# Mutating a nanobody against a Morchella stress-response A/B barrel domain-containing protein

The target was a stress-response A/B barrel domain-containing protein from Morchella.

Target sequence: MTITHIVMLKYPEGTSEATIKQTLDDAIALKSTCLHPKTGKPYMLSVKAGRDNSPEGIQNGFTHLFVMEFENAEDRDYYVAKDPVHQVYVKMLGALPIGAVMVMDFEGGCY

Starting nanobody, numbered sequentially along the chain: DVQLVESGGGLVQPGGSLRLSCAASESIASDKYMAWYRQGPGEQRELVAVINDNRFAGYADSVKGRFTISRDNAKNMVYLLMSNLRPEDTAVYYCNRLDKDPWGQGTQVTVSS

A model of the two together, with the target as the first chain:
Amino acid sequence: MTITHIVMLKYPEGTSEATIKQTLDDAIALKSTCLHPKTGKPYMLSVKAGRDNSPEGIQNGFTHLFVMEFENAEDRDYYVAKDPVHQVYVKMLGALPIGAVMVMDFEGGCY
Amino acid sequence: DVQLVESGGGLVQPGGSLRLSCAASESIASDKYMAWYRQGPGEQRELVAVINDNRFAGYADSVKGRFTISRDNAKNMVYLLMSNLRPEDTAVYYCNRLDKDPWGQGTQVTVSS
């Protein structure tokens, strides 16, 4: 069962466009740079990232997000807990003045 | 093509330390990632440590807390400081630009009593 992994980011006003672009480009690049420990091959099925453009006005201050898909919970668990390239990405985020990060995961059809 | 030459391997007792060096023939300053891999007898090459161009580092679980990767872009050098070595760390160690050709010859690390 595929797992959808959603990361929402709250960039403060005045955050440079270059900083935002770097953060999102680096997230997109994880699809090719995160390699499965047994196969040596990419294991993330997809990643999409972008700026919020919802007209409903209820984003609660979040400005950008990225969405990743994994084939199963085991691959998602490896990504979040073990993957060395993911570790680098998380440390990079922690060094930036991002106002908030929200993470939610789901398996489709599980309520 | 960048040439990568690993050195600093050797025979060491369990609990010992080694520092591996990797000399690159061209500037590594523009390489987003530099990494160390290892390959034990009859095994596939595995990623051990990675460091990005802002010097944030990540590690395989098997070496966390014992190994430290670093890079010196001015000298075109990448290092792996290994401490509290175990027999399971016995392998040929390679540095690389995160799974990209070409690979160097590697440097042998042997941990035995």

All structures and binding effects described here were computed rather than observed.

## Round 1: V50K

The first round tried V50K in the binder's CDR2, and predicted binding dropped sharply. V50 had rested against P84 and V85, nonpolar residues on a target helix. With lysine there, the complex could not be modelled reliably. A long, charged side chain was probably hard to bury on that patch, so the starting design was kept.

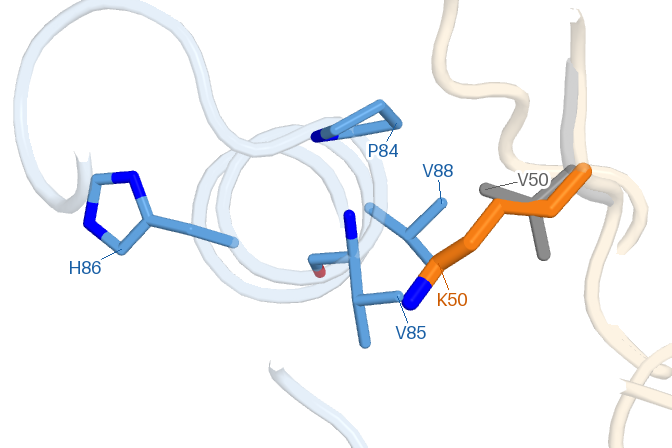
V50K overlaid on the earlier pose near target P84, V85 and V88, with the old side chain in gray, the new one in orange and target residues in blue. The close-ups each come from a single predicted structure, whose polar contacts are dashed; the text counts only contacts that most of the models share.

## Round 2: V50Y and A57W

In predicted binding, the V50Y and A57W variant was severely impaired, and it was discarded. The two CDR2 mutations put large rings in place of the valine against target P84 and V85 and the alanine that made a backbone hydrogen bond to target K91. No dependable binding arrangement emerged. Crowding was a plausible cause, but either mutation could have been responsible.

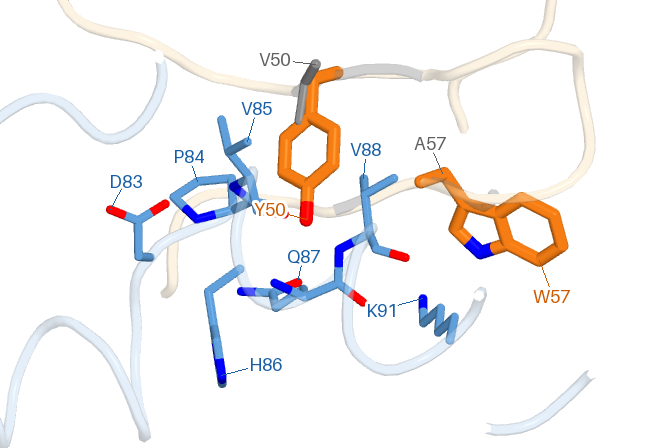
V50Y and A57W overlaid on the earlier pose near target P84, V85, Q87 and K91.

## Round 3: Y59T

As a result of Y59T in CDR2, modelled affinity was neither clearly gained nor lost. Threonine kept the backbone hydrogen bond to target Q87, which suggested that the ring was dispensable. Binder Y33 lost its contact with target V85, at no evident cost. The mutation was not adopted.

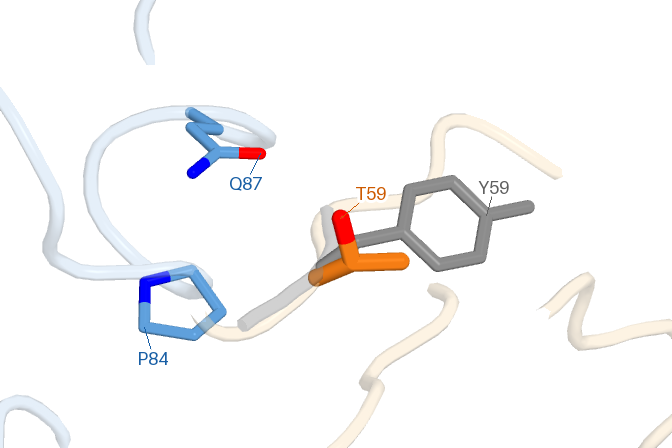
Y59T beside target P84 and Q87.

## Round 4: Y33K

Y33K in CDR1 was worth a look because it greatly weakened predicted binding. The tyrosine had leaned on target V85, whereas the lysine variant had no trustworthy placement on the target. A flexible, charged chain was probably a poor substitute for a broad ring against this nonpolar residue. Y33 stayed.

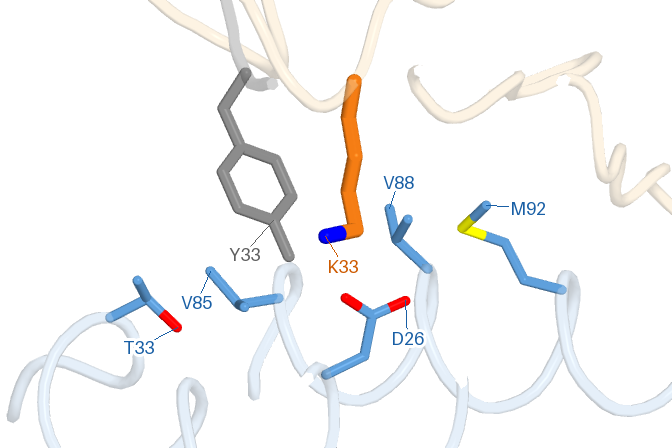
Y33K with target D26, V85 and V88.

## Round 5: G58V

With G58V in CDR2, binding fell steeply, according to the model. The glycine had only grazed target P84, Q87 and V88, and adding a side chain left the docking uncertain. The apparent gap may have been too tight for valine, or the binder's backbone may have needed glycine's flexibility. G58 was retained.

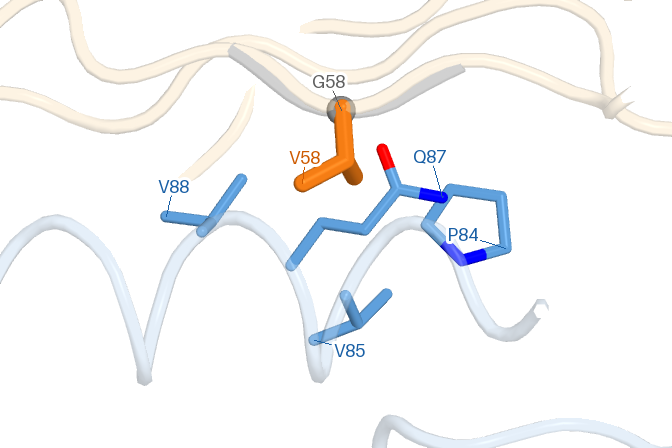
G58V overlaid on the earlier pose near target P84, Q87 and V88.

## Round 6: K32R

The K32R variant, mutated in CDR1, had improved predicted binding. Lysine had formed a salt bridge with target D26. Arginine preserved it and also lay against target Q22, about one helical turn away. Its longer reach and broad, flat tip probably let it engage both residues. This became the best design so far.

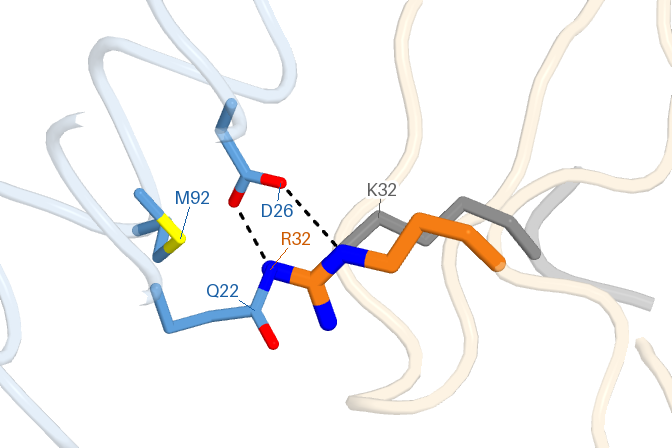
K32R with target Q22, D26 and M92.

## Round 7: R32L and Y33E

As a result of R32L and Y33E, much predicted affinity was lost. Leucine gave up the salt bridge and the contact with target Q22, merely brushing target D26. Glutamate only skimmed target V85 and V88, and binder L98 also came away from V85. Removing a positive charge and adding a negative one near D26 was probably unfavorable, although the two effects could not be separated. Neither mutation was kept.

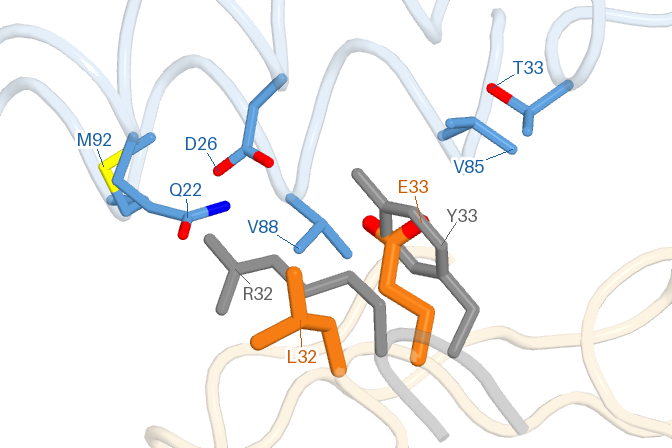
R32L and Y33E with target Q22, D26, V85 and V88.

## Round 8: G58Y

G58Y was instructive because it badly impaired computed binding. Where glycine had sat lightly against target P84, Q87 and V88, tyrosine gave no credible model of the complex. As with valine, the likely problem was a side chain at a point where the CDR2 backbone ran close to the target helix. The K32R design remained in place.

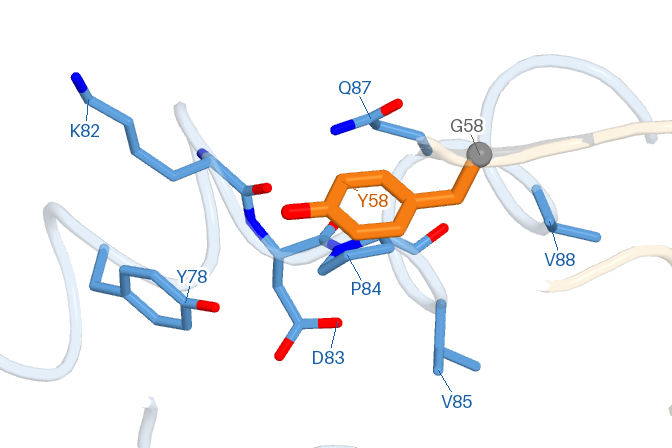
G58Y overlaid on the earlier pose near target K82, P84, Q87 and V88.

## Round 9: Y33Q and N52S

This round tried Y33Q in CDR1 with N52S in CDR2, and modelled binding dropped. Glutamine replaced the tyrosine's firm contact with target V85 with glancing ones to V85, V88 and M92. Serine touched target M92 instead of V88, while binder V50 picked up V88. The smaller side chains may have covered this nonpolar surface less well, though neither was tested alone. Both were set aside.

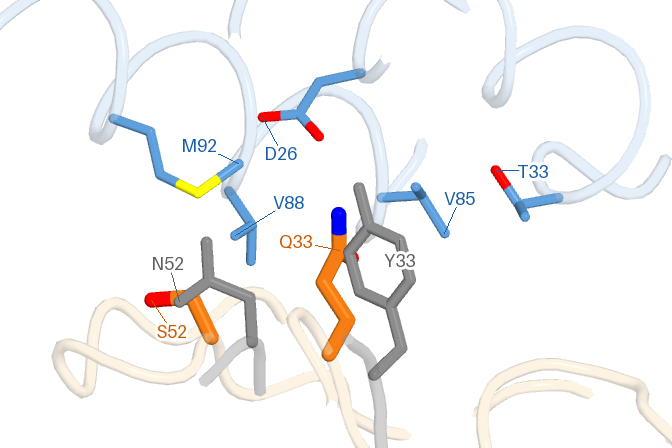
Y33Q and N52S with target V85, V88 and M92.

## Round 10: D53N

Predicted binding of the D53N variant was essentially unchanged. Neither aspartate nor asparagine at this CDR2 position made lasting contact with the target, so removing the charge presumably had little to act on. D53 stayed.

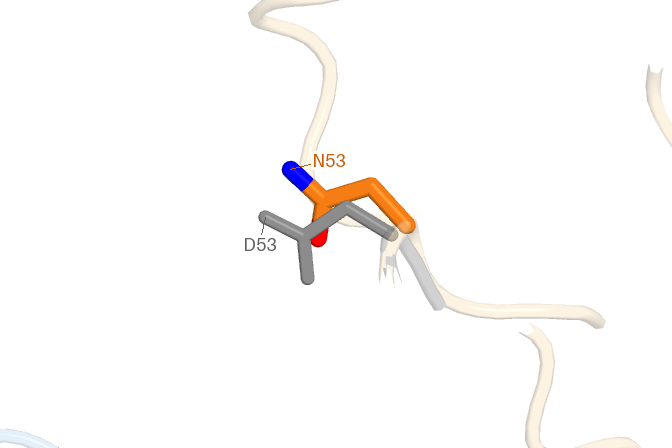
D53N, with no target residue close enough to be drawn.

## Round 11: V50F and F56L

V50F and F56L together caused a large loss of computed affinity, and the pair was rejected. In CDR2, V50 had met target P84 and V85, while F56 had spread across target K91, M92 and A95. The variant could not be placed with any certainty. Both replacements were hydrophobic, which pointed to shape: too much bulk at position 50, too little coverage at 56, or both.

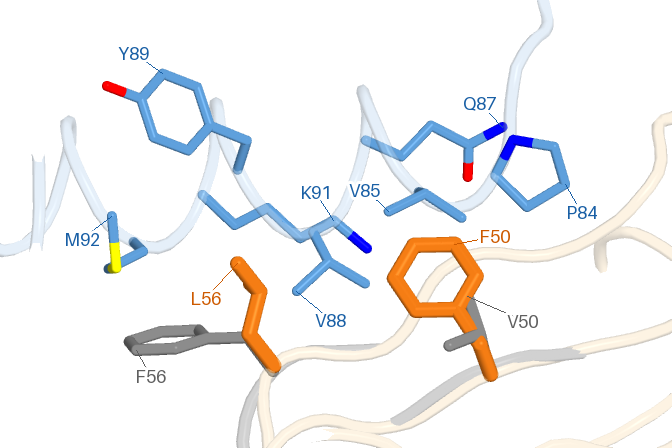
V50F and F56L overlaid on the earlier pose near target P84, V85, K91 and M92.

## Round 12: D99P

D99P in CDR3 was informative because it hardly moved predicted binding. Proline rested against L35, in a target loop, as aspartate had. That contact apparently needed no negative charge and tolerated a more rigid backbone. The mutation was not carried forward.

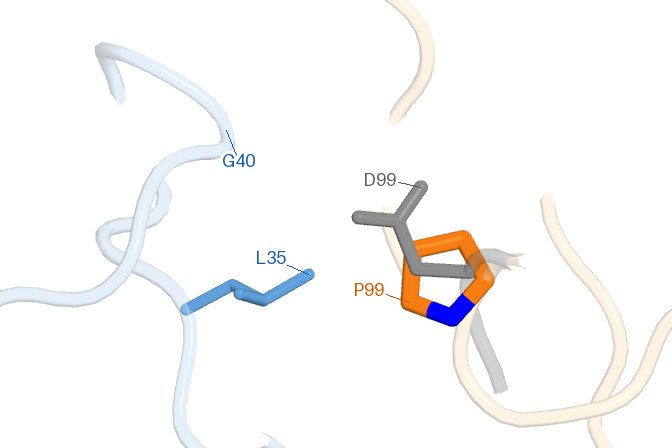
D99P beside target L35 and G40.

## Round 13: R55K

With R55K in CDR2, binding held steady in the model. The swap preserved the positive charge, and neither side chain engaged the target consistently, which probably explained the indifference. R55 was left in place.

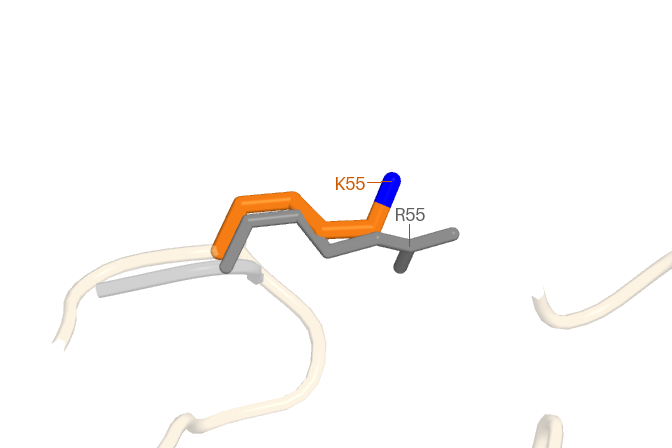
R55K, with no target residue within drawing range.

## Round 14: A29S

The A29S variant was about equal to the best design so far in predicted binding. This CDR1 position had no persistent target contact before or after, so the added hydroxyl had no apparent partner there. A29 was kept.

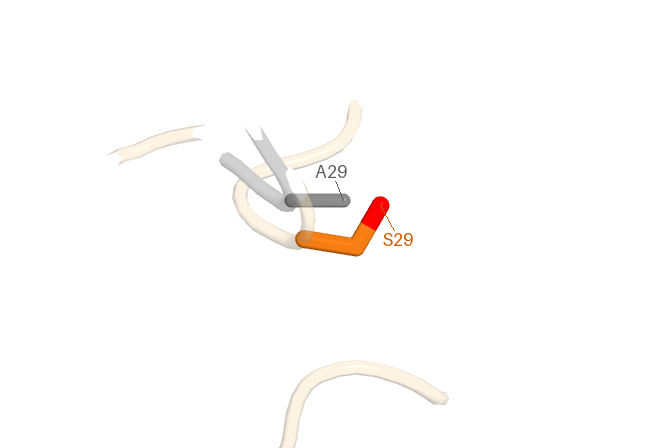
A29S, with no target residue near enough to show.

## Round 15: N52Y and D99E

As a result of N52Y in CDR2 and D99E in CDR3, predicted affinity was gained. Asparagine had touched target V88; tyrosine covered V88 and M92 and hydrogen-bonded to target Q22. Its nonpolar ring and polar tip seemed well suited to bridging these surfaces. The longer glutamate kept target L35 and also reached target T33.

CDR1 changed partners too. Binder R32 lost its salt bridge to target D26 but gained a hydrogen bond to Q22. Binder Y33 left target V85 to lie against D26 and hydrogen-bond to it. Neither mutation was tested alone, so the credit belonged to the pair. With K32R, they formed the new best design so far.

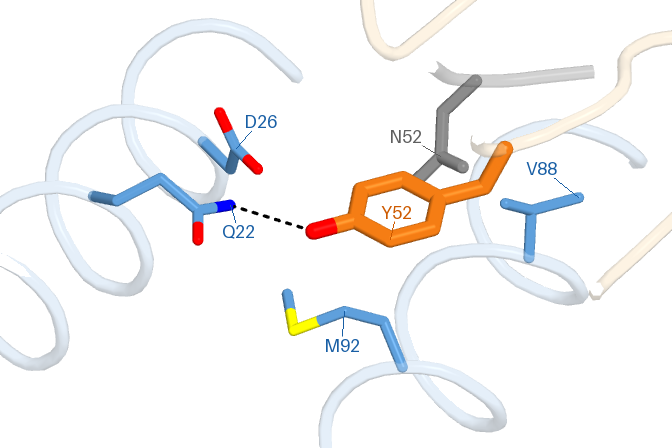
N52Y with target Q22, D26, V88 and M92.

## Round 16: V50I

V50I deserved attention because even this conservative mutation impaired modelled binding. Valine by then sat against target P84 and V88. Isoleucine kept both and added V85, but binder E99 lost target T33. The extra bulk may have nudged the binder out of position, consistent with the poor showing of every variant carrying a larger residue here. V50 stayed.

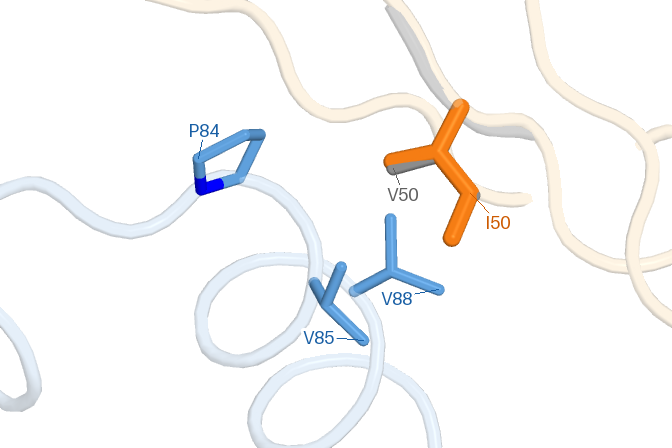
V50I against target P84, V85 and V88.

## Round 17: Y59F

This round tried Y59F, and predicted binding stayed level. Removing the hydroxyl left the backbone hydrogen bond to target Q87 intact. Together with the threonine variant, this suggested that the main chain mattered more here than the side chain. Y59 was retained.

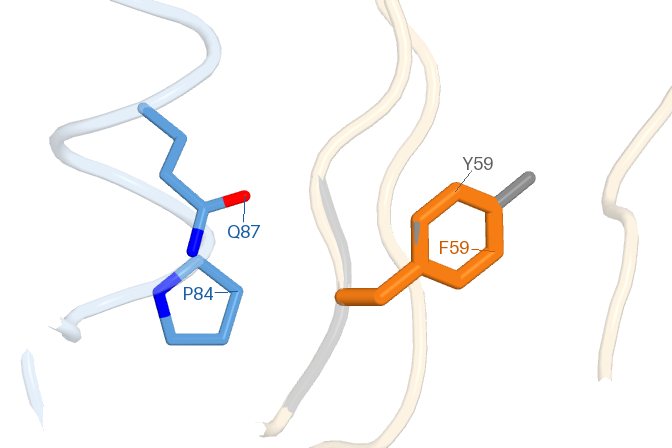
Y59F beside target P84 and Q87.

## Round 18: Y33W

The Y33W variant showed little change in computed binding. Like tyrosine, tryptophan hydrogen-bonded to target D26 and lay against D26 and V88, and it also reached V85 and Y89. An aromatic ring with a hydrogen-bond donor seemed sufficient, although the contacts did not explain why the wider coverage brought no gain. The mutation was not adopted.

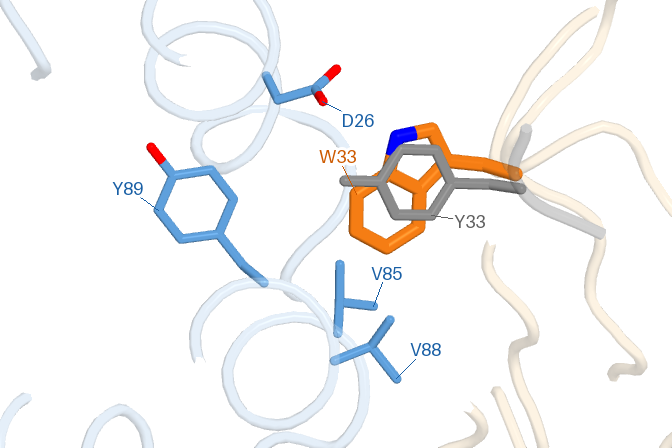
Y33W with target D26, V85, V88 and Y89.

## Round 19: G58I

As a result of G58I, predicted affinity fell heavily. Unlike the lightly touching glycine, isoleucine pressed against target Q87, V88 and K91, but contacts elsewhere shifted. Binder R32 traded its hydrogen bond to target Q22 for the earlier salt bridge with D26. Binder Y33 left D26 for target V85, and binder Y52 gained a hydrogen bond to D26. The side chain probably displaced the binder from a closer fit, in keeping with the valine and tyrosine results. G58 stayed.

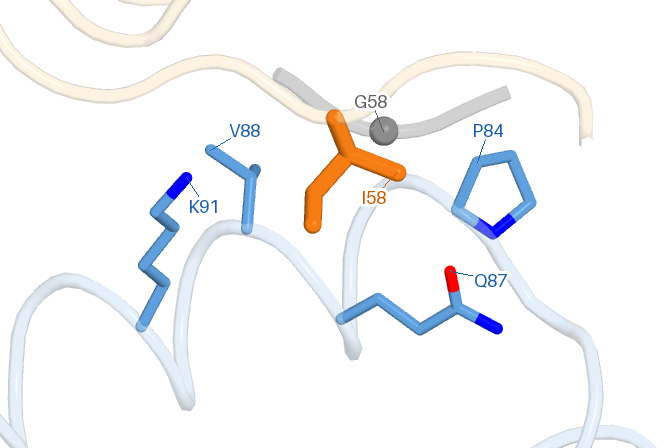
G58I against target P84, Q87, V88 and K91.

## The resulting design

The best design overall came from round 15 and carried K32R, N52Y and D99E. Its interface was modelled with confidence, and its predicted binding was far better than that of the starting nanobody.

Final sequence: DVQLVESGGGLVQPGGSLRLSCAASESIASDRYMAWYRQGPGEQRELVAVIYDNRFAGYADSVKGRFTISRDNAKNMVYLLMSNLRPEDTAVYYCNRLEKDPWGQGTQVTVSS

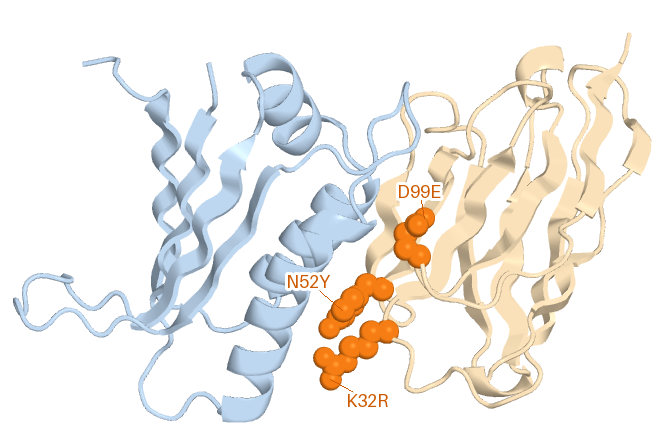
The whole final complex, with the target in pale blue, the binder in pale orange and side chains that differ from the start as orange spheres.

## What the predictions favored

The predictions favored a close fit along the target's helical surface from P84 to A95. On the binder, that meant a compact valine at position 50 against target P84 and V88, and glycine at 58. Binder F56 covered target K91, M92 and A95, though it was never mutated alone. Binder positions 57 and 59 made backbone hydrogen bonds to target K91 and Q87, and 59 accepted tyrosine, phenylalanine or threonine.

At target Q22 and D26, the models favored long or aromatic hydrogen-bond donors: arginine at binder position 32 and tyrosine or tryptophan at 33. Binder Y52 linked Q22 to the nonpolar V88 and M92, and was favored in combination with E99, which met target T33 and L35.

Other binder contacts went untested: L47 on target P84, L98 on target T33 and V85, Q44 on target T39, and the salt bridge from D61 to target K82. Conservative mutations at binder positions 29, 53 and 55 offered no predicted benefit.

The predictions argued against any of the tested side chains at binder position 58, anything larger than valine at 50, and charged or smaller polar replacements for the ring at 33. Added contacts did not reliably raise predicted affinity, and the favored designs left the tight fit around positions 50 and 58 undisturbed.